# Reading a nanobody interface through its mutations

Our target is a winged helix-turn-helix domain from Prevotella: MVEKKNVTKTTTKRTATKKACVKKAPVKVDLSSENVGFKAGDVYNALVAENRGLAVSEIAKTANISIEEAYLGIGWLLKEGKINSEDEKLVLA

Our starting binder is a nanobody, numbered sequentially along its chain, as is the target: DVQLVESGGGVVQPGGSLRLSCVASGYTFGDDPLGWYRQAPGKEREKVAHIGGGDRTNYADSAKGRFTISRDESKNTVYLQMNSLRPEDTAAYYCRAFYLSEGRNYWGQGTLVTVSS

Predicted structure:
């Protein structure tokens, strides 16, 4: 089967398409209890700073952490009773 | 009322040593996760070392074998002993604590370490 994109393979890719996903190293999550605890604190601080419910993606952006790290912190805080889930958002308890 | 105050930074020659201290007020560390981070100009802040319950420690690769984190509960203080310093260790160093009972992180104001070649 001939793929039309084969033509684009011969094109000098002048694409400066080094956009946001430019070779971002895979997220490597430190699973030590200390690091996970610090991510929980990052999540909590983000909720305090915004003073409203936040979706997971908003938490990650506000705290400047990965989505994976945000989920770890959220799990910790839910277990400790520091936050609640409400309409697919996290709120302070 | 929680404050973390670092001290002990300064200018040192390559191969030298410094000991950083971080004293907490309004908060007693206990078994809470504590750490040291650093930020060189133009770079992102990075972990240097963590210490947790049972004095369990872990270190960034760049610090292993040269830096030691420790704490003294009686003085409510966490330390970073830095040996065999290199120019690339030049940065502002920050103390960090996760206050378990509140669920919050706190940062100190930072202390500057300059290793001049």
């Amino acid at each position: 089967m001939v793929e039309k994109k084969n033509v684009t393979k011969t094109t000098t890719k002048r694409t400066a398409t080094k956009k946001a996903c430019v070779k971002k190293a895979p997220v490597k999550v430190d699973l030590s209890s200390e690091n996970v605890g610090f991510k929980a604190g990052d999540v909590y601080n983000a909720l305090v700073a915004e003073n409203r419910g936040l979706a997971v993606s908003e938490i990650a952006k506000t705290a400047n952490i990965s989505i994976e790290e945000a989920y770890l912190g959220i799990g910790w805080l839910l277990k400790e009773g520091k936050i609640n889930s409400e309409d697919e958002k996290l709120v302070l308890a | 009322d929680v404050q973390l105050v670092e001290s002990g930074g300064g200018v040192v020659q390559p191969g030298g040593s410094l000991r950083l201290s971080c004293v907490a007020s309004g908060y007693t560390f206990g078994d809470d996760p504590l750490g040291w981070y650093r930020q060189a100009p133009g770079k992102e802040r990075e972990k240097v070392a963590h210490i947790g319950g049972g004095d369990r420690t872990n270190y960034a690769d760049s610090a292993k074998g040269r830096f030691t984190i420790s704490r003294d509960e009686s003085k409510n203080t966490v330390y970073l002993q830095m040996n065999s310093l290199r120019p690339e260790d030049t940065a502002a160093y920050y103390c960090r604590a996760f206050y378990l009972s509140e669920g919050r992180n706190y940062w100190g104001q930072g202390t500057l370490v300059t290793v001049s070649s």

Every structure and effect here is a prediction, and none comes from measurement.

## Round 1: N58Y

We begin in the binder's CDR2 with N58Y, and predicted affinity falls. The asparagine only grazes the target's D30, S32 and E34, and the tyrosine finds no lasting partner. Elsewhere, binder R96 gains a hydrogen bond to the backbone of target F38, while binder H50 loses contact with target N35. Perhaps the ring shifts the fit. We keep the starting design as the parent sequence.

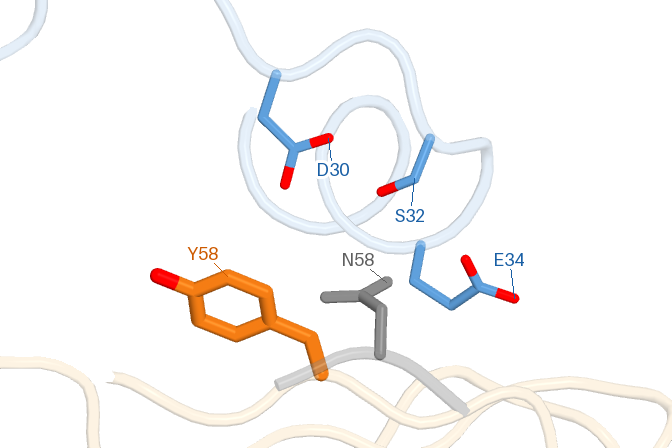
N58Y is shown with target D30, S32 and E34, with the old side chain in gray, the new one in orange and target residues in blue. Here and below, any dashes link polar atoms that lie close in one sampled model; a bond that most other predictions lack is treated as absent in the text.

## Round 2: G35Q

G35Q, in CDR1, is predicted to impair binding severely. The glycine lies just within reach of target F38, and with glutamine there, the complex can no longer be modelled reliably. Glycine has no side chain, so a reasonable inference is that glutamine needs room this spot lacks.

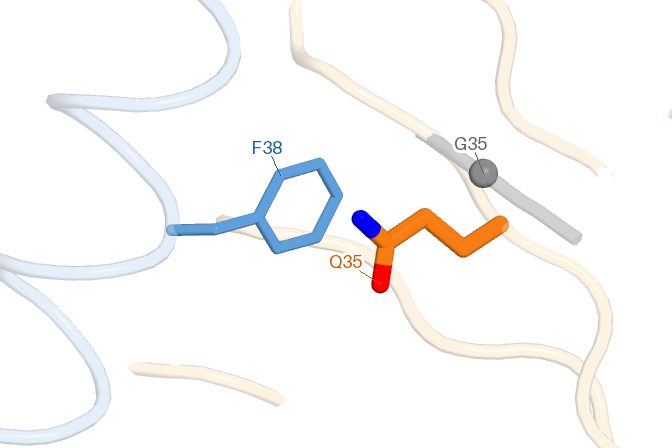
G35Q is shown with target F38.

## Round 3: F98V

Now to CDR3, where F98V makes predicted affinity fall steeply. Look at what the phenylalanine does: it lies across the target's G37, F38, A40, G41 and W76. Glycines and alanine leave a low patch on a helix, which a flat ring can cover well. Valine is probably too short to do the same, and the variant has no dependable placement on the target.

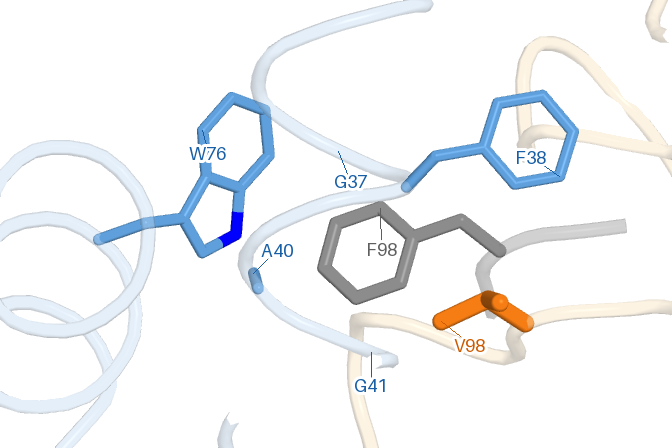
F98V is shown with target G37, F38, A40, G41 and W76.

## Round 4: G103L

With G103L, also in CDR3, predicted affinity falls. The glycine skims target A40, G41, Y44 and L77, whereas leucine rests against L77, E80 and K82. But notice the cost: binder H50 loses target E34, binder F98 loses target A40, and binder S101 loses its backbone hydrogen bond to target K82. The added bulk seems to disturb more than it supplies.

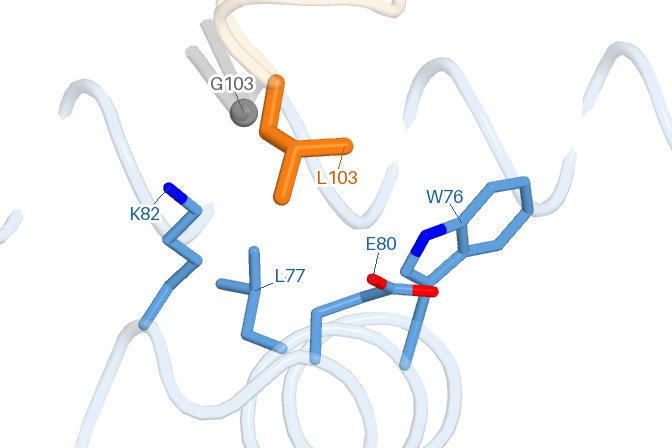
G103L is shown with target W76, L77, E80 and K82.

## Round 5: N105R

Staying in CDR3, we try N105R, which is predicted to impair binding badly. This asparagine sits against target F38 and G41, hydrogen bonds to D42 and to the F38 backbone, and makes a backbone hydrogen bond with N45. Arginine might seem a good partner for the acidic D42, yet no convincing complex emerges. It is probably too long for a network built around a compact amide.

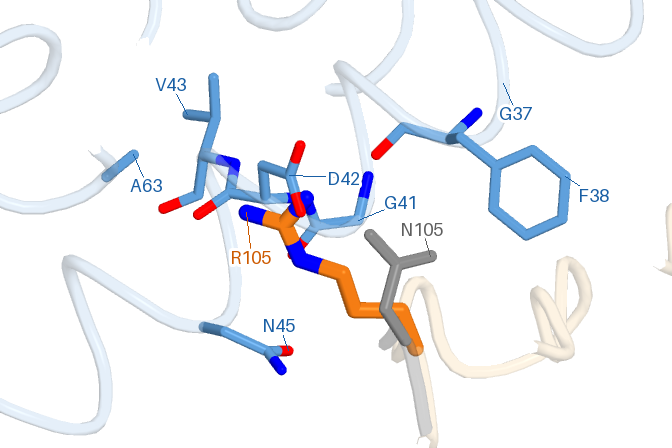
N105R, laid onto the parent's pose, is shown with target G37, F38, G41, D42, V43, N45 and A63.

## Round 6: R104N

One residue back, R104N brings a large fall in predicted affinity. The arginine leans on target Y44, and its long chain and flat, charged tip suit an aromatic ring. Asparagine offers neither the reach nor the charge, which may be why the binder's position becomes uncertain. We are still working from the starting design.

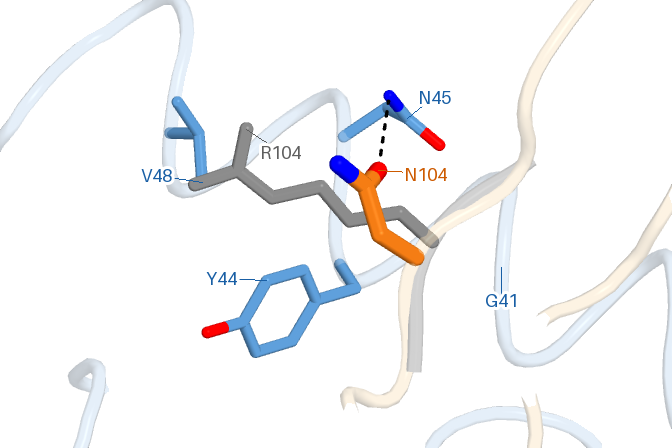
R104N is shown with target G41, Y44, N45 and V48.

## Round 7: F98Y and L100K

Here two CDR3 mutations arrive together, F98Y and L100K, and predicted affinity rises. Tyrosine covers the same target patch as phenylalanine and adds a hydrogen bond to W76. Lysine gives up leucine's contact with W76 and only brushes target E80 and K82. The hydrogen bond is an appealing explanation, but neither mutation is tested alone, so we cannot divide the credit. Both enter the parent sequence.

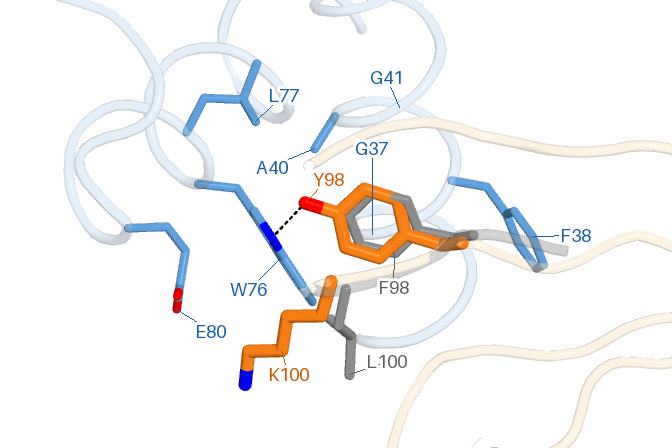
F98Y and L100K are shown with target G37, F38, A40, G41, W76, L77 and E80.

## Round 8: N58L and G103T

Next we pair N58L in CDR2 with G103T in CDR3, and predicted affinity falls sharply. Both original residues touch the target lightly, the asparagine near D30, S32 and E34, the glycine near A40, G41, Y44, L77 and K82. The variant yields no trustworthy arrangement. Leucine removes a polar group beside acidic residues, and threonine adds bulk and restricts the loop, so either could be responsible.

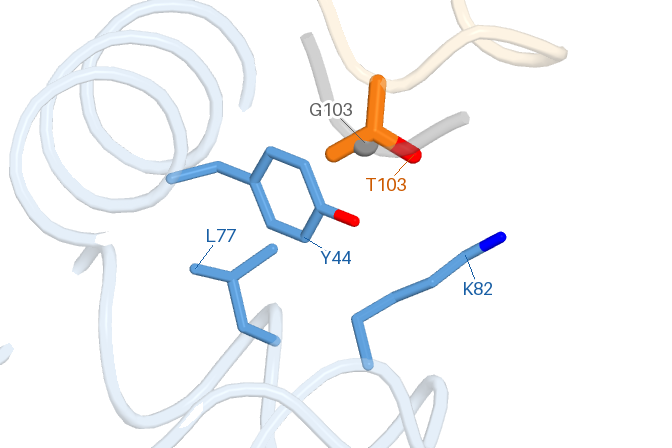
G103T is shown with target Y44, L77 and K82.

## Round 9: H50T

H50T, in CDR2, is predicted to impair binding greatly. The histidine ring spans target E34, N35 and F38, while the smaller threonine keeps only E34. Binder R96 also ends up close to target K39, positive charge beside positive charge. Lost surface contact and that repulsion plausibly both contribute.

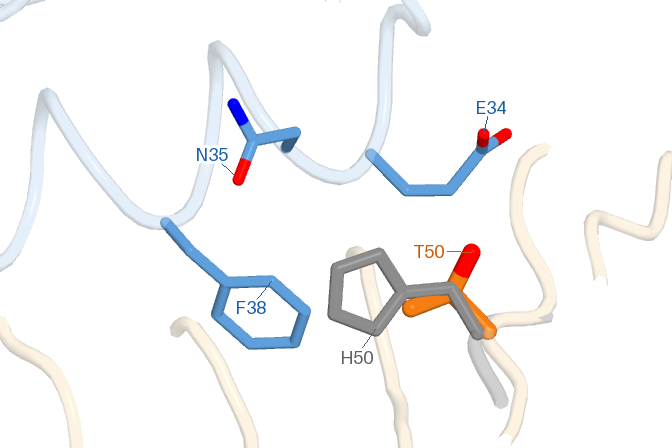
H50T is shown with target E34, N35 and F38.

## Round 10: G52L

Predicted affinity also falls a long way with G52L. This CDR2 glycine makes only glancing contact with target E34, yet leucine leaves us without a credible model of the complex. A light contact need not mean spare room: the glycine may allow a close approach, or a backbone shape the loop needs.

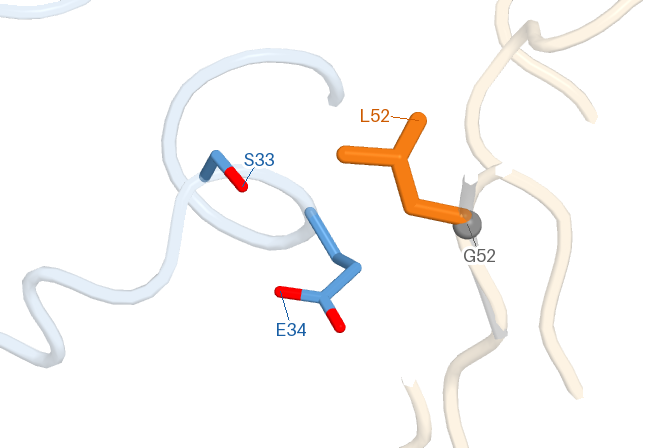
G52L is shown with target S33 and E34.

## Round 11: G52N and R96Y

Together, G52N in CDR2 and R96Y in CDR3 are predicted to impair binding heavily. We lose the glycine beside target E34, and also an arginine that lies against target F38 and forms a salt bridge with D42. Tyrosine cannot make that bridge. The complex is too uncertain to show new contacts, and we cannot assign the damage to either mutation.

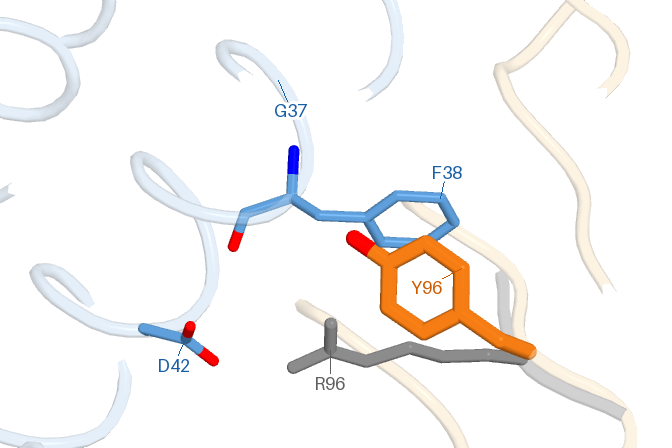
R96Y, laid onto the parent's pose, is shown with target G37, F38 and D42.

## Round 12: R96I

What about changing that arginine alone? With R96I, predicted affinity falls. Isoleucine preserves the contact with target F38, but the salt bridge to D42 is gone. This suggests that arginine has two jobs, one nonpolar and one electrostatic, and that isoleucine does only the first.

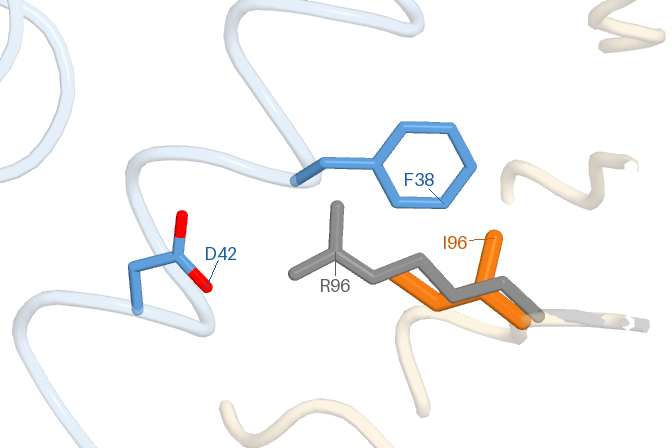
R96I is shown with target F38 and D42.

## Round 13: R96H

R96H makes predicted affinity fall drastically, and this time the binder has no well-defined placement. Histidine is shorter than arginine and mostly uncharged at neutral pH, so it is a poor partner for target D42. It may also fit against target F38 less well than isoleucine does, though we have no contacts to confirm that. Arginine stays.

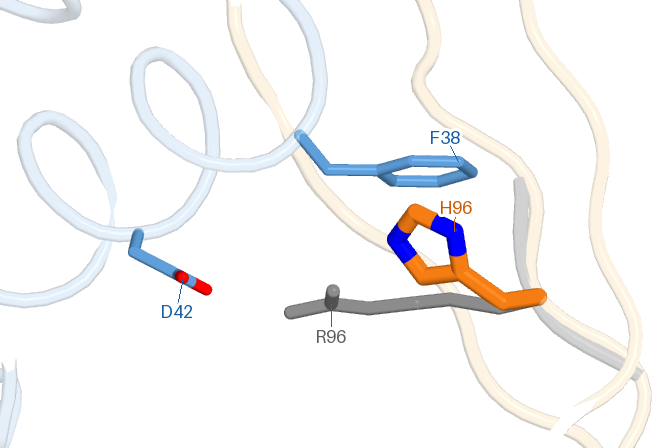
R96H, laid onto the parent's pose, is shown with target F38 and D42.

## Round 14: G53L

Back in CDR2, G53L leaves predicted affinity essentially unchanged. Glycine and leucine alike make only marginal contact with target E34. Compare this with binder position 52: just one residue along, leucine is tolerated, presumably because it points into open space. With nothing gained, the parent sequence keeps its glycine.

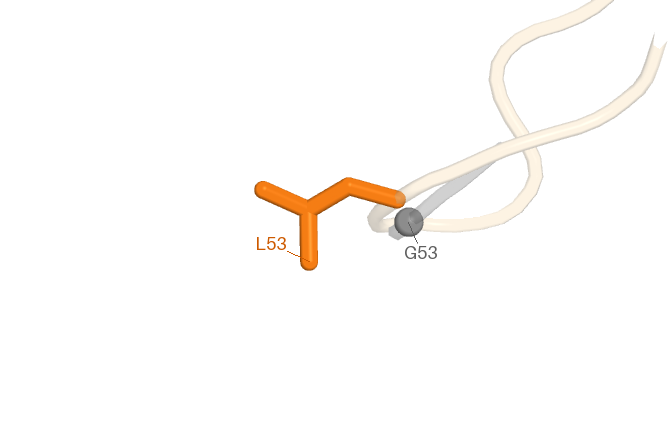
G53L is shown, with no target residue close enough to be drawn.

## Round 15: P33I

P33I, in CDR1, is predicted to improve binding. Proline sits against target E34 and F38, and isoleucine holds on to both while extending to W76. A branched hydrocarbon suits those aromatic neighbours, so the extra nonpolar contact is a likely source of the gain. We carry this mutation forward.

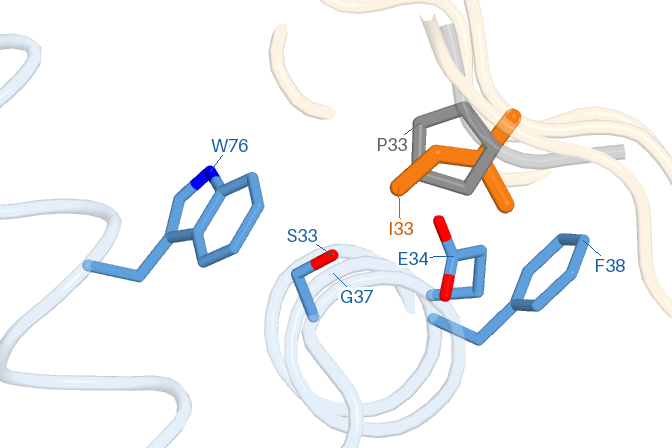
P33I is shown with target S33, E34, G37, F38 and W76.

## Round 16: Y99D

With Y99D, in CDR3, predicted affinity rises. Neither the tyrosine nor the aspartate has a persistent contact with the target, so the contacts do not explain this result. An effect on loop shape or overall charge is possible, but that is conjecture. The aspartate joins the parent sequence.

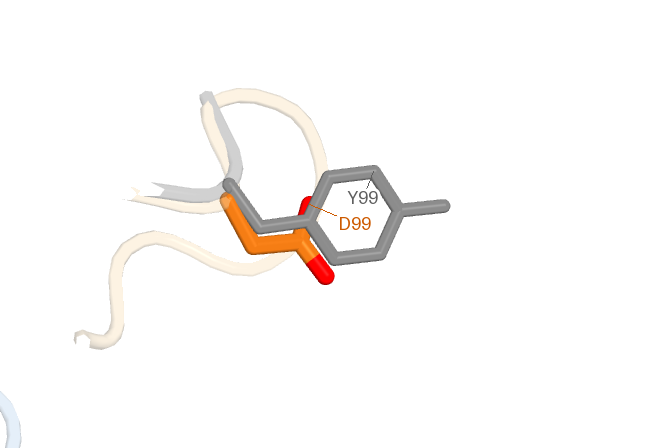
Y99D is shown, with no target residue near enough to appear.

## Round 17: R56L and Y98R

Combining R56L in CDR2 with Y98R in CDR3 sends predicted affinity falling steeply. Binder R56 hydrogen bonds to target S33 and forms a salt bridge with E34, and a leucine side chain can do neither. Meanwhile, Y98R replaces the ring covering the patch by target F38 and W76 with a flexible, charged chain. No reliable complex results, and either loss could account for that. The parent sequence stands.

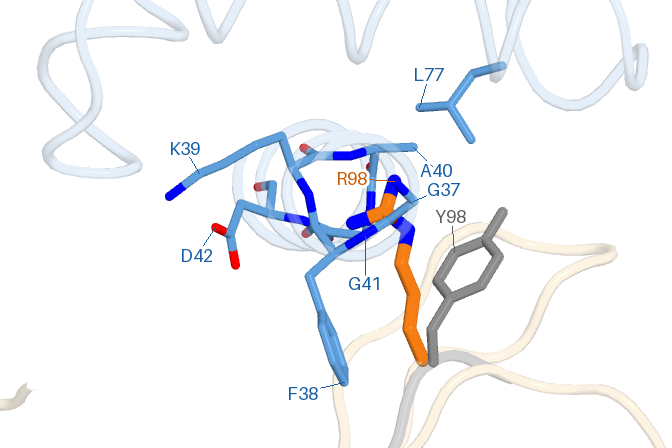
Y98R, laid onto the parent's pose, is shown with target G37, F38, K39, A40, G41, D42 and L77.

## What this target asks of a binder

Our best design carries P33I, F98Y, Y99D and L100K. Its interface is modelled with confidence, and its predicted affinity is far above that of the starting design.

Here is its sequence: DVQLVESGGGVVQPGGSLRLSCVASGYTFGDDILGWYRQAPGKEREKVAHIGGGDRTNYADSAKGRFTISRDESKNTVYLQMNSLRPEDTAAYYCRAYDKSEGRNYWGQGTLVTVSS

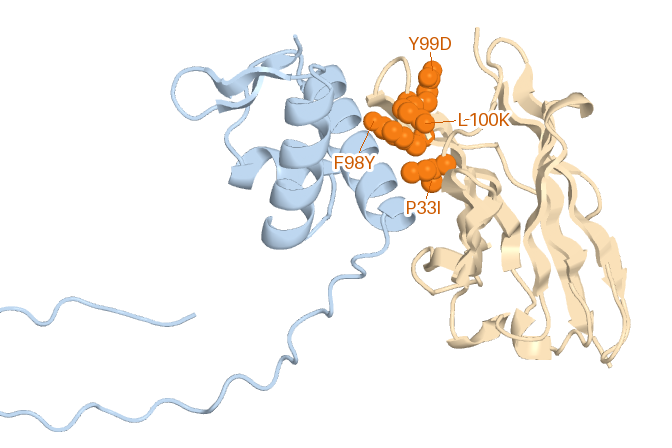
The whole final complex is shown with the target in pale blue, the binder in pale orange and the side chains that differ from the start as orange spheres.

So what do the predictions favor? At the centre, they favor covering the helical surface around target F38 and W76. That means an aromatic ring at binder position 98, a nonpolar side chain such as isoleucine at 33, and histidine at 50.

Around that centre, they favor polar partners for the target's acidic residues. Target D42 takes a salt bridge from binder R96 and a hydrogen bond from the compact N105. Target E34 pairs with binder R56 and, in the final model, hydrogen bonds to binder N58. Framework K47, which we never vary, forms a salt bridge with target D30. Further along CDR3, the long R104 rests on target Y44, and S101 makes a backbone hydrogen bond with target K82.

Finally, the predictions argue against shrinking binder residues 50, 98 or 104, removing the charge at 96, or putting a bulky side chain at 58 or 105. They also favor keeping the binder's glycines at 35, 52 and 103, where a side chain appears costly even though the glycine itself hardly meets the target.